The target was the auto-transporter adhesin head GIN domain-containing protein from Shewanella.

Target sequence: MYQVFRSFCALASVILPLQLAFAADNNIRLVQSDLELELGCIKSTQALSIALTLPKVFALSQDRSSLIIQNNNHVVAKLSGEASIRKFTGEANVDWLQSLTEIENAELTLEAISFRTGNTAISQFNLEKHKNNLSTFSASCKL

Starting nanobody, numbered sequentially rather than by an antibody scheme: QVQLQESGGGLVQPGGSLRLSCAASGTYISLTNFGWYRQAPGKERELVASITSQGNKLYAESVEGRFTISRDNVKNTLYLQMNSLKPEDTAMYYCRDTSTDSWGQGTQVTVSS

The two are predicted to dock like this:
């Protein structure tokens, strides 16, 4: 609902914030329970767009947000970005993703917070289960 | 019933420090997301710092490196250490228990030369 109201000029450009990620050269979408992860890359810059839908509403609209990624109770990454309703969006690069896929037997805890509401959403992501798909995706972005 | 009482605000010169306290009753600081929020006149209230139930400490970009959130589980008290204060930090500061959406009355911080 909120993405329909964000800017009809963006929808006339085809698209919700997630579809701005699809202006990328390659993309991948992973679904696990109520968690959805979408990644897109631009080969020339190695930029990586990240869209993560979490199982709980935590944000209003275009809130400033942070995503914390933990493995075995240790923070392995922190990204700044935006959040709306259940979705976090942020940016990184392909090397950042490759570094995550090198973690052995990773079961990641993903926690996003909205700096507007102070609310959080949290989920688990079994990186090991998706490692081959993510590794193939990151390799395709480097070709 | 959750009750939150802030204290420690006041008038301080730029570059100074203050430590805010939020004493909690009717809940345990260790069990839920607690945070410090601030609201300056004419502005929306914003999250300044939070300790999540997972133990992560999160800070707004404008205060990162200057403010430190902590808790004392024995005293059931949340703290905000504010260093290198700037006039832009002038606001009413509130503590909040996110799980019950409970707020304290606030404590005023004024940074003025």
């Amino acid at each position: 609902m909120y993405q329909v109201f964000r800017s009809f000029c963006a929808l006339a450009s085809v698209i919700l914030p997630l579809q701005l990620a699809f202006a990328a050269d390659n993309n991948i979408r992973l679904v696990q329970s109520d968690l959805e992860l979408e990644l897109g890359c631009i080969k020339s810059t190695q930029a990586l767009s990240i869209a993560l839908t979490l199982p709980k509403v935590f944000a209003l609209s275009q809130d400033r947000s942070s995503l914390i990624i933990q493995n075995n109770n240790h923070v392995v990454a922190k990204l700044s970005g935006e959040a709306s309703i259940r979705k976090f969006t942020g940016e990184a690069n392909v090397d950042w993703l490759q570094s995550l896929t090198e973690i052995e037997n990773a079961e990641l805890t993903l926690e996003a917070i909205s700096f507007r509401t102070g609310n959080t959403a949290i989920s688990q992501f079994n990186l090991e289960k998706h490692k081959n798909n993510l590794s193939t995706f990151s390799a395709s972005c480097k070709l | 019933q959750v009750q939150l009482q802030e204290s420690g605000g006041g008038l301080v010169q730029p570059g100074g420090s203050l430590r805010l306290s939020c004493a909690a009753s009717g809940t345990y600081i260790s069990l839920t997301n607690f945070g410090w929020y601030r609201q300056a006149p004419g502005k929306e209230r914003e999250l300044v710092a939070s300790i999540t139930s997972q133990g992560n400490k999160l800070y707004a970009e404008s205060v990162e490196g200057r403010f430190t959130i902590s808790r004392d589980n024995v005293k059931n008290t949340l703290y905000l250490q504010m260093n290198s204060l700037k006039p832009e930090d002038t606001a009413m500061y509130y503590c909040r228990d996110t799980s019950t959406d409970s707020w304290g009355q606030g404590t005023q911080v004024t940074v003025s030369s």

All structures and changes in binding described here were computed, not measured.

## Mutant 1: Y59R

Y59R replaced a CDR2 tyrosine that only grazed the target's F115. Predicted affinity fell. The mutant had no reliable pose, and so faint an original contact did little to explain the loss.

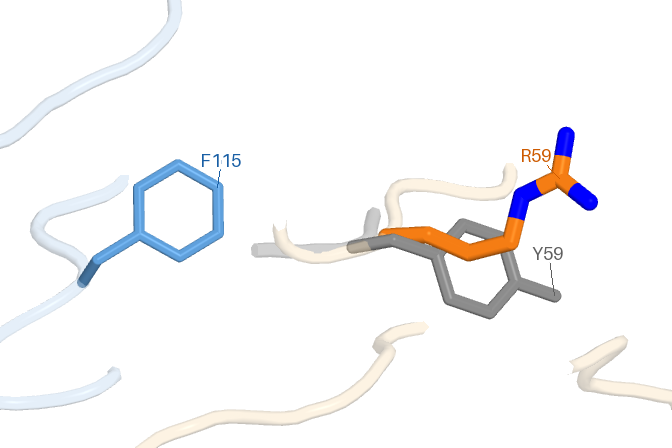
Y59R beside the target's F115, with the old side chain gray, the new one orange and target residues blue. In every panel, a dashed line is a polar contact in that particular model; the text goes by what most predictions agree on, which may be fewer bonds.

## Mutant 2: R96Y

R96Y changed a CDR3 arginine that hydrogen-bonded to the backbone of the target's T117. The edit was predicted to destabilize binding. The complex could not be placed with confidence, but tyrosine may have lacked the reach and flexibility to make that bond.

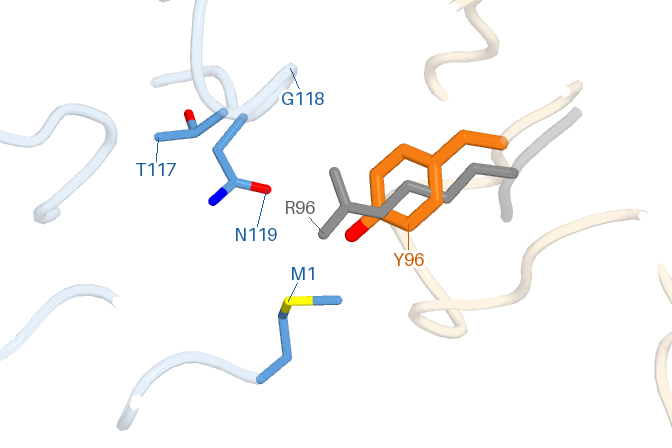
R96Y with the target's M1, T117, G118 and N119.

## Mutant 3: Q54F

Q54F put an aromatic ring in CDR2, where glutamine had lain against the target's E111 and I122. The modelled binder was inferior to the incumbent, still the starting design. Its pose was uncertain; a rigid ring may have fitted this spot poorly.

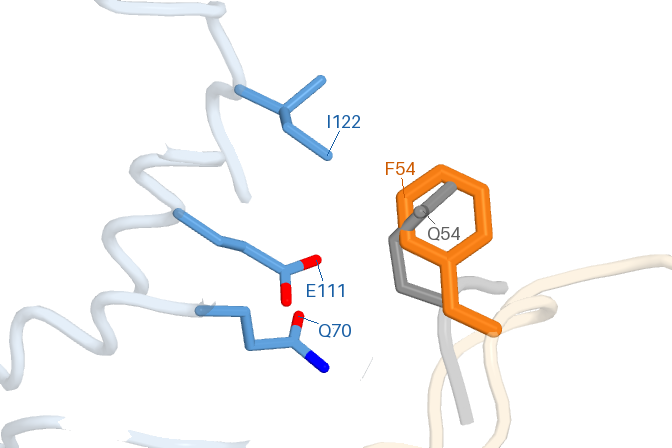
Q54F, laid onto the earlier design's pose, with the target's Q70, E111 and I122.

## Mutant 4: N56V

N56V removed a CDR2 asparagine that rested on the target's I68 and hydrogen-bonded to Q70 and E111. Computed affinity dropped. No dependable pose emerged, but valine's side chain cannot form hydrogen bonds, which probably mattered.

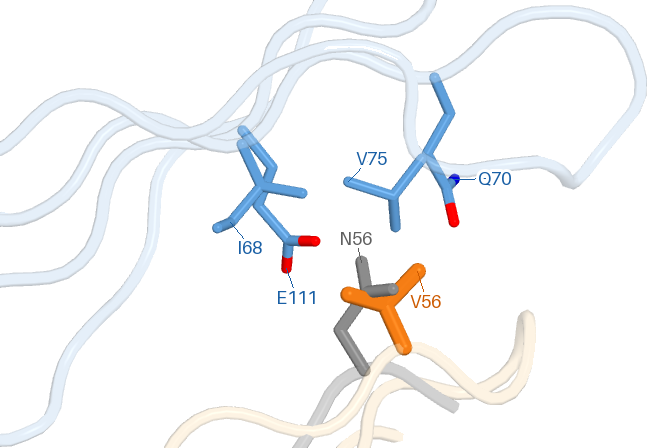
N56V with the target's I68, Q70, V75 and E111.

## Mutant 5: N56I

N56I tried a larger aliphatic residue against the target's I68, Q70 and E111. The prediction was for weaker binding, again without a settled pose. Extra hydrophobic surface apparently could not replace the asparagine's amide.

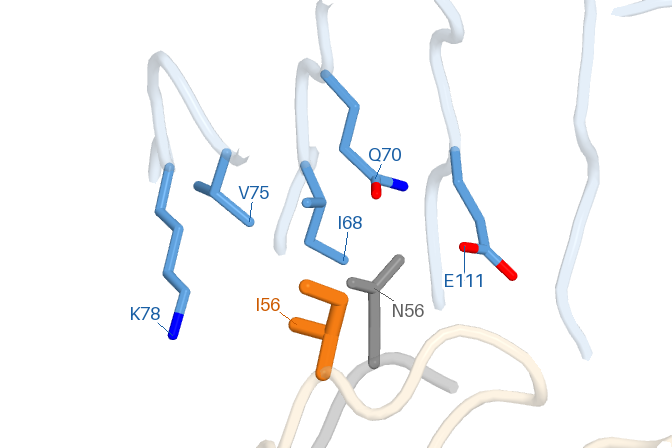
N56I with the target's I68, Q70, V75, K78 and E111.

## Mutant 6: Q54L and T98I

Q54L altered the residue lying on the target's E111 and I122, and T98I a CDR3 threonine that brushed G118 and N119. The pair was expected to bind less well than the incumbent. The pose was unreliable, and neither edit could be blamed individually.

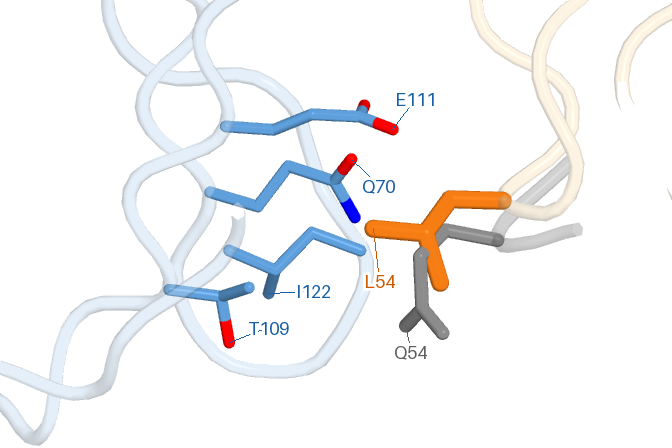
Q54L with the target's Q70, T109, E111 and I122.

## Mutant 7: S50L and Q54I

S50L enlarged a CDR2 serine that skimmed the target's I113, while Q54I replaced the glutamine on E111 and I122. Predicted affinity rose, and both edits were carried forward.

I54 kept the glutamine's partners, and L50 reached the target's G118. The binder's T52, L58 and T98 gained packing on I113, F115 and G118, respectively. Meanwhile its Y37 left G118, L47 left I113, and E44 lost a salt bridge to R116. Better hydrophobic packing around CDR2 plausibly outweighed these losses, though this mutant could not apportion the credit.

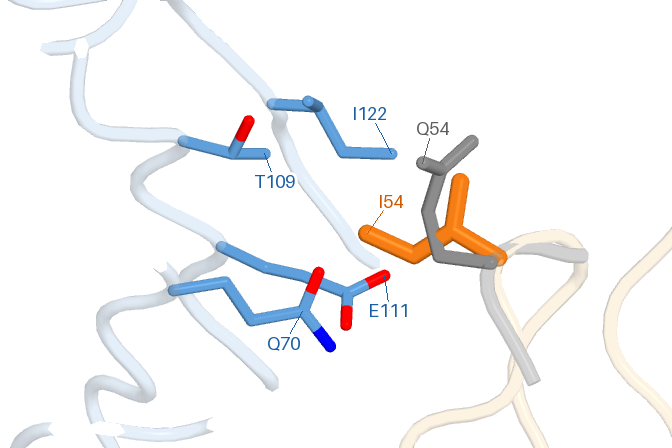
Q54I with the target's Q70, T109, E111 and I122.

## Mutant 8: K57I

K57I replaced a CDR2 lysine at the fringe of the target's K78. The edit was predicted to stabilize binding and joined the incumbent. The isoleucine only grazed I68 and K78, so packing hardly explained the gain. Removing a positive charge near the target's lysine may have helped.

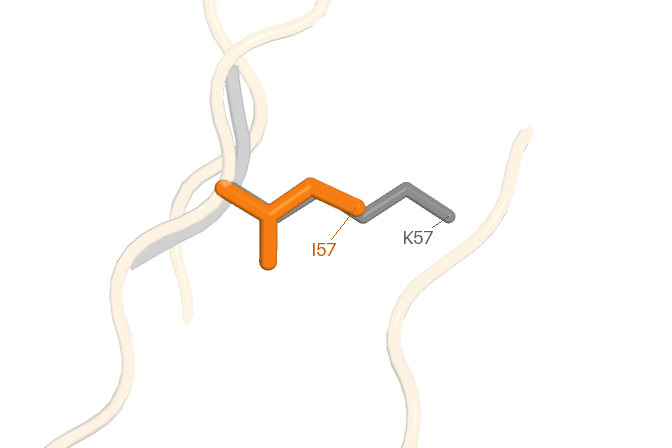
K57I, with no target residue close enough to be drawn.

## Mutant 9: I54F

I54F swapped the isoleucine on the target's E111 and I122 for a ring. The modelled binder was far inferior to the incumbent. F54 kept I122 but exchanged E111 for Q70 and T109. Phenylalanine had now fared poorly here in two backgrounds, suggesting that shape mattered more than hydrophobic bulk.

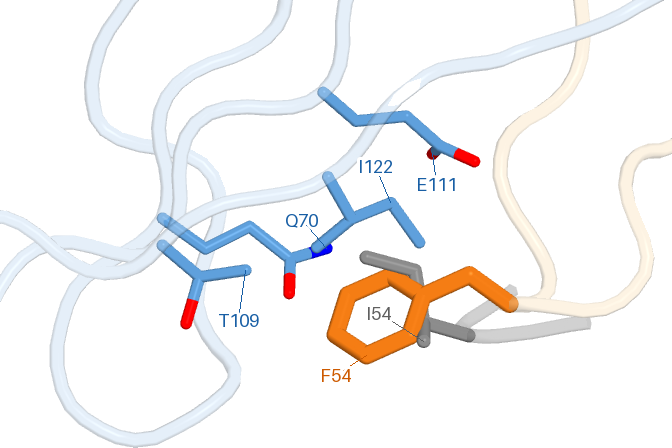
I54F with the target's Q70, T109, E111 and I122.

## Mutant 10: L50E

L50E introduced a charge where leucine now made only glancing contact with the target's I113 and G118. Computed affinity fell sharply, and no trustworthy pose remained. A carboxylate beside this nonpolar patch would probably have shed water without finding a compensating partner.

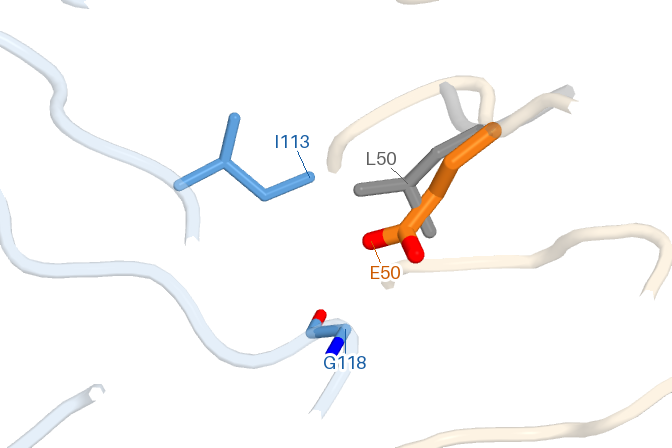
L50E with the target's I113 and G118.

## Mutant 11: I54V

I54V trimmed one carbon from the side chain packed against the target's E111 and I122. The edit was predicted to be strongly destabilizing for binding. Valine still touched I122 but no longer packed on E111. The site seemed to need a side chain that spanned both, with valine too short and phenylalanine the wrong shape.

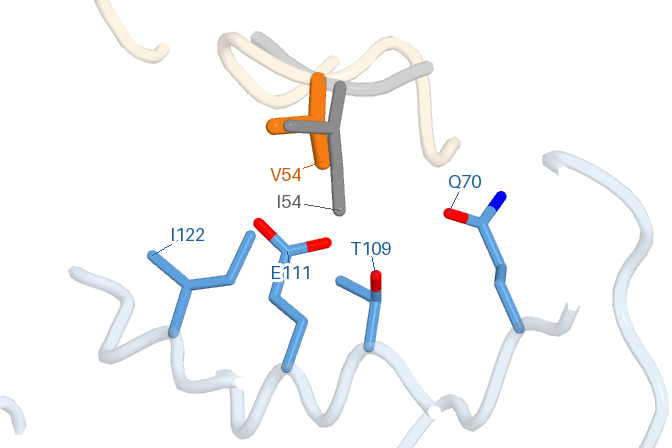
I54V with the target's Q70, T109, E111 and I122.

## Mutant 12: L58F

L58F enlarged a CDR2 leucine that sat on the target's S66, I113 and F115. The mutant was expected to bind far better than the incumbent and replaced it.

The ring kept those contacts and added I68 and E111. The binder's L50 now packed on I113 and N56 on Q70, and its framework E61 formed a salt bridge with R64, while T52 lost its packing on I113. Phenylalanine probably covered this broad, largely hydrophobic stretch of the target's strands more completely than leucine had.

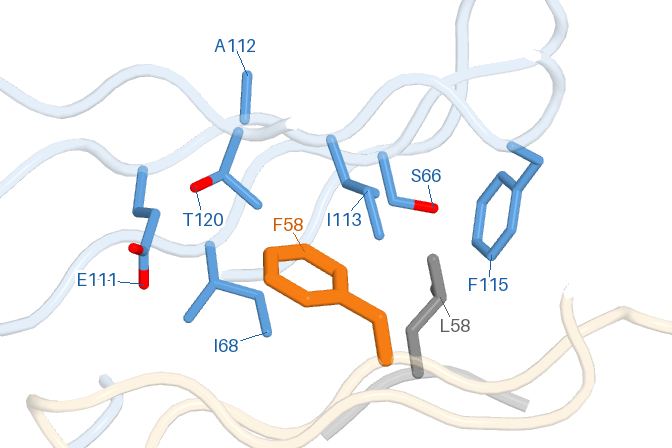
L58F with the target's S66, I68, E111, A112, I113, F115 and T120.

## Mutant 13: L50S

L50S restored the original serine where leucine packed on the target's I113. Predicted affinity was about level, and L50 stayed. Serine only skimmed I113, while the binder's Y37 regained G118, perhaps in compensation. Leucine was thus dispensable here, hinting that Q54I had driven the gain in mutant 7, although the background had since changed.

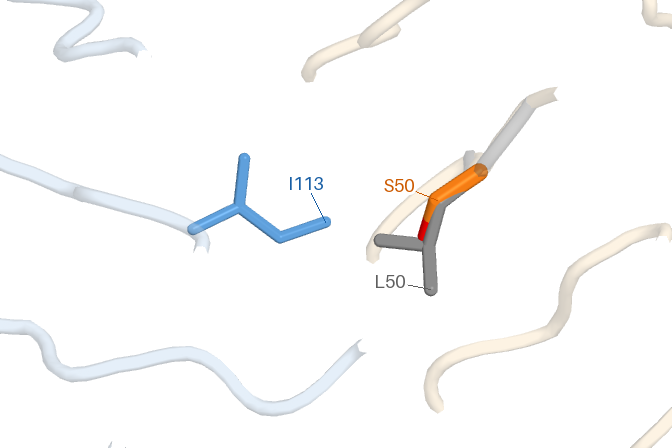
L50S with the target's I113, the old binder laid onto the new pose.

## Mutant 14: Y28I and I29V

Y28I and I29V changed two CDR1 residues that had no persistent contact with the target. Together they were predicted to be roughly neutral for binding and were not kept. Neither replacement engaged the target, so this part of the loop probably lay outside the interface.

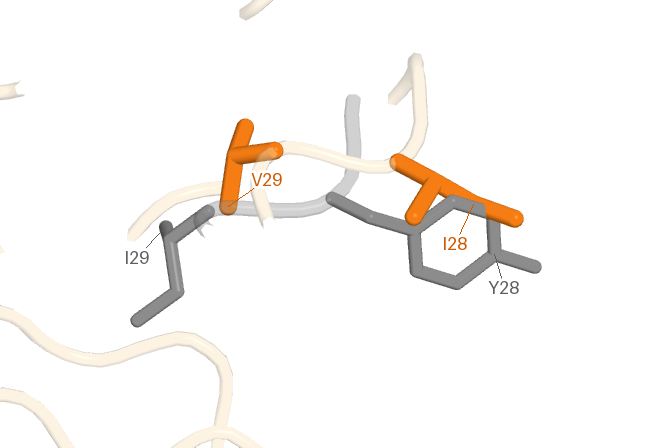
Y28I and I29V, with no target residue close enough to be drawn.

## Mutant 15: I29V

I29V alone shortened one of those CDR1 residues that stood clear of the target. The modelled binder was on par with the incumbent, which was retained. Valine also made no lasting contact, so the paired result was unlikely to have hidden two opposing effects.

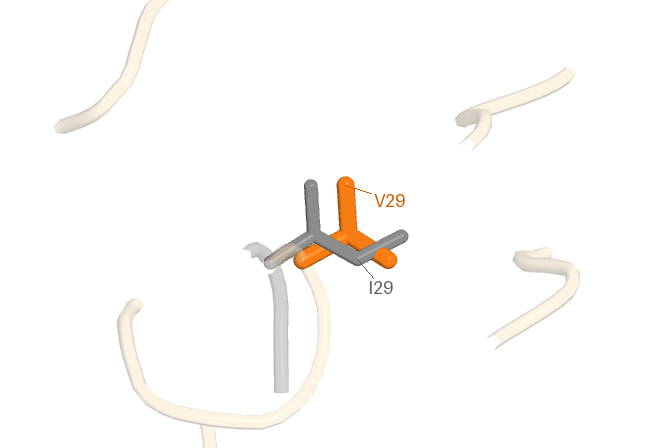
I29V, with no target residue close enough to be drawn.

## Mutant 16: I54Y and N56Y

I54Y replaced the isoleucine on the target's E111 and I122, and N56Y the asparagine that packed on I68 and Q70 and hydrogen-bonded to Q70 and E111. Computed affinity dropped steeply.

The binder shifted on the target. Y54 moved onto I68, while Y56 hydrogen-bonded to R64 and lay against F115. The binder's Y37 gained a hydrogen bond to the T117 backbone, L47 packed on R116 and L50 on F115. However, its N33 lost the hydrogen bond to T120, and T52 lost both its bond and its packing with E111. The two rings together were probably too bulky for the original arrangement, and the new contacts apparently did not make up for it.

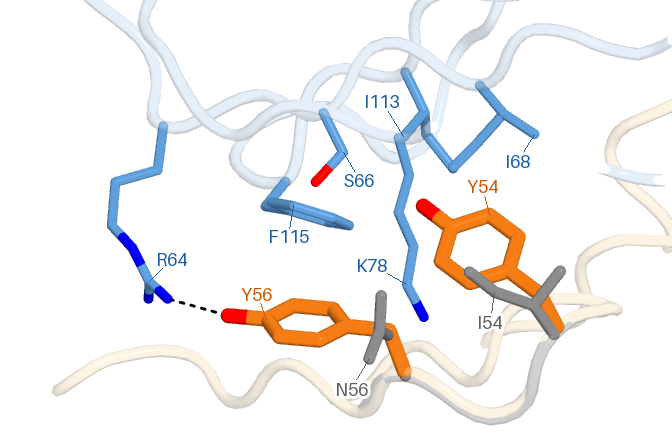
I54Y and N56Y with the target's R64, S66, I68, K78, I113 and F115, the old binder laid onto the new pose.

## Mutant 17: G55S

G55S added a side chain at a CDR2 glycine with no consistent target contact. The predicted effect on binding was about neutral, and glycine was retained. Serine stayed clear of the target too, presumably explaining the tolerance. The neighboring I54 gained a backbone hydrogen bond to the target's Q70, without evident benefit.

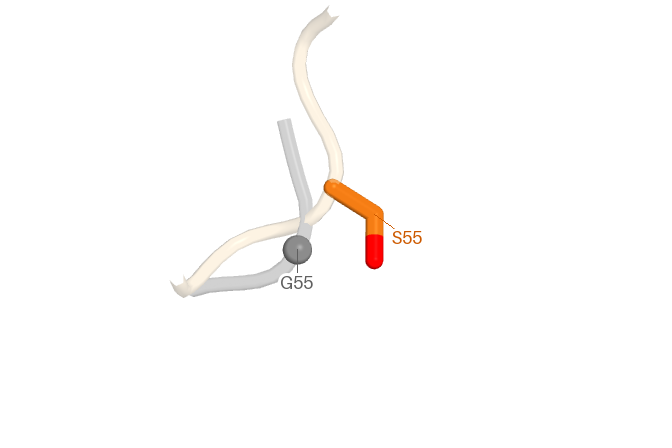
G55S, with no target residue close enough to be drawn.

## Mutant 18: L50S and S53T

L50S removed the leucine on the target's I113, and S53T altered a CDR2 serine that did not engage the target. The pair was expected to bind about as well as the incumbent and was not adopted. S50 just brushed I113 and T53 made no sustained contact, consistent with both positions tolerating small, uncharged residues.

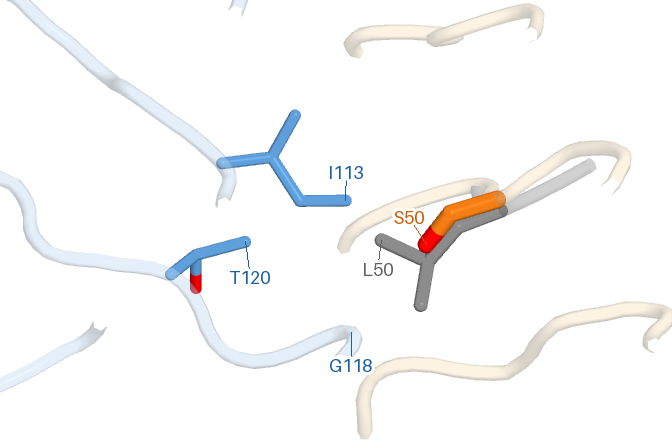
L50S with the target's I113, G118 and T120.

## What the predictions favored

The best design was mutant 12, carrying S50L, Q54I, K57I and L58F. It had a confidently modelled interface and was predicted to bind far better than the starting nanobody.

Final sequence: QVQLQESGGGLVQPGGSLRLSCAASGTYISLTNFGWYRQAPGKERELVALITSIGNIFYAESVEGRFTISRDNVKNTLYLQMNSLKPEDTAMYYCRDTSTDSWGQGTQVTVSS

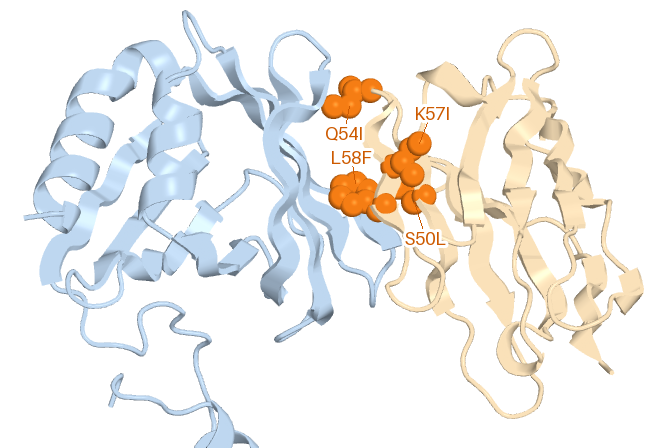
The final complex, with the target pale blue, the binder pale orange and side chains that differ from the start shown as orange spheres.

The predictions favored an interface carried mainly by CDR2 on the target's strands. Binder position 58 did best with phenylalanine spread over the target's S66, I68, E111, I113 and F115. Position 54 did best with isoleucine spanning E111 and I122, and position 56 with asparagine bonded to Q70 and E111. Isoleucine was preferred to lysine at 57, while 50 accepted leucine or serine. Supporting contacts, never tested by direct edits, ran from the binder's N33 to T120, T52 to E111, L47 to I113 and F115, and E61 to R64.

The predictions argued against valine or an aromatic ring at 54, aliphatic replacements at 56 and glutamate at 50. In the starting design they also disfavored Y59R and R96Y. The edits tried at binder positions 28, 29, 53 and 55 made little difference.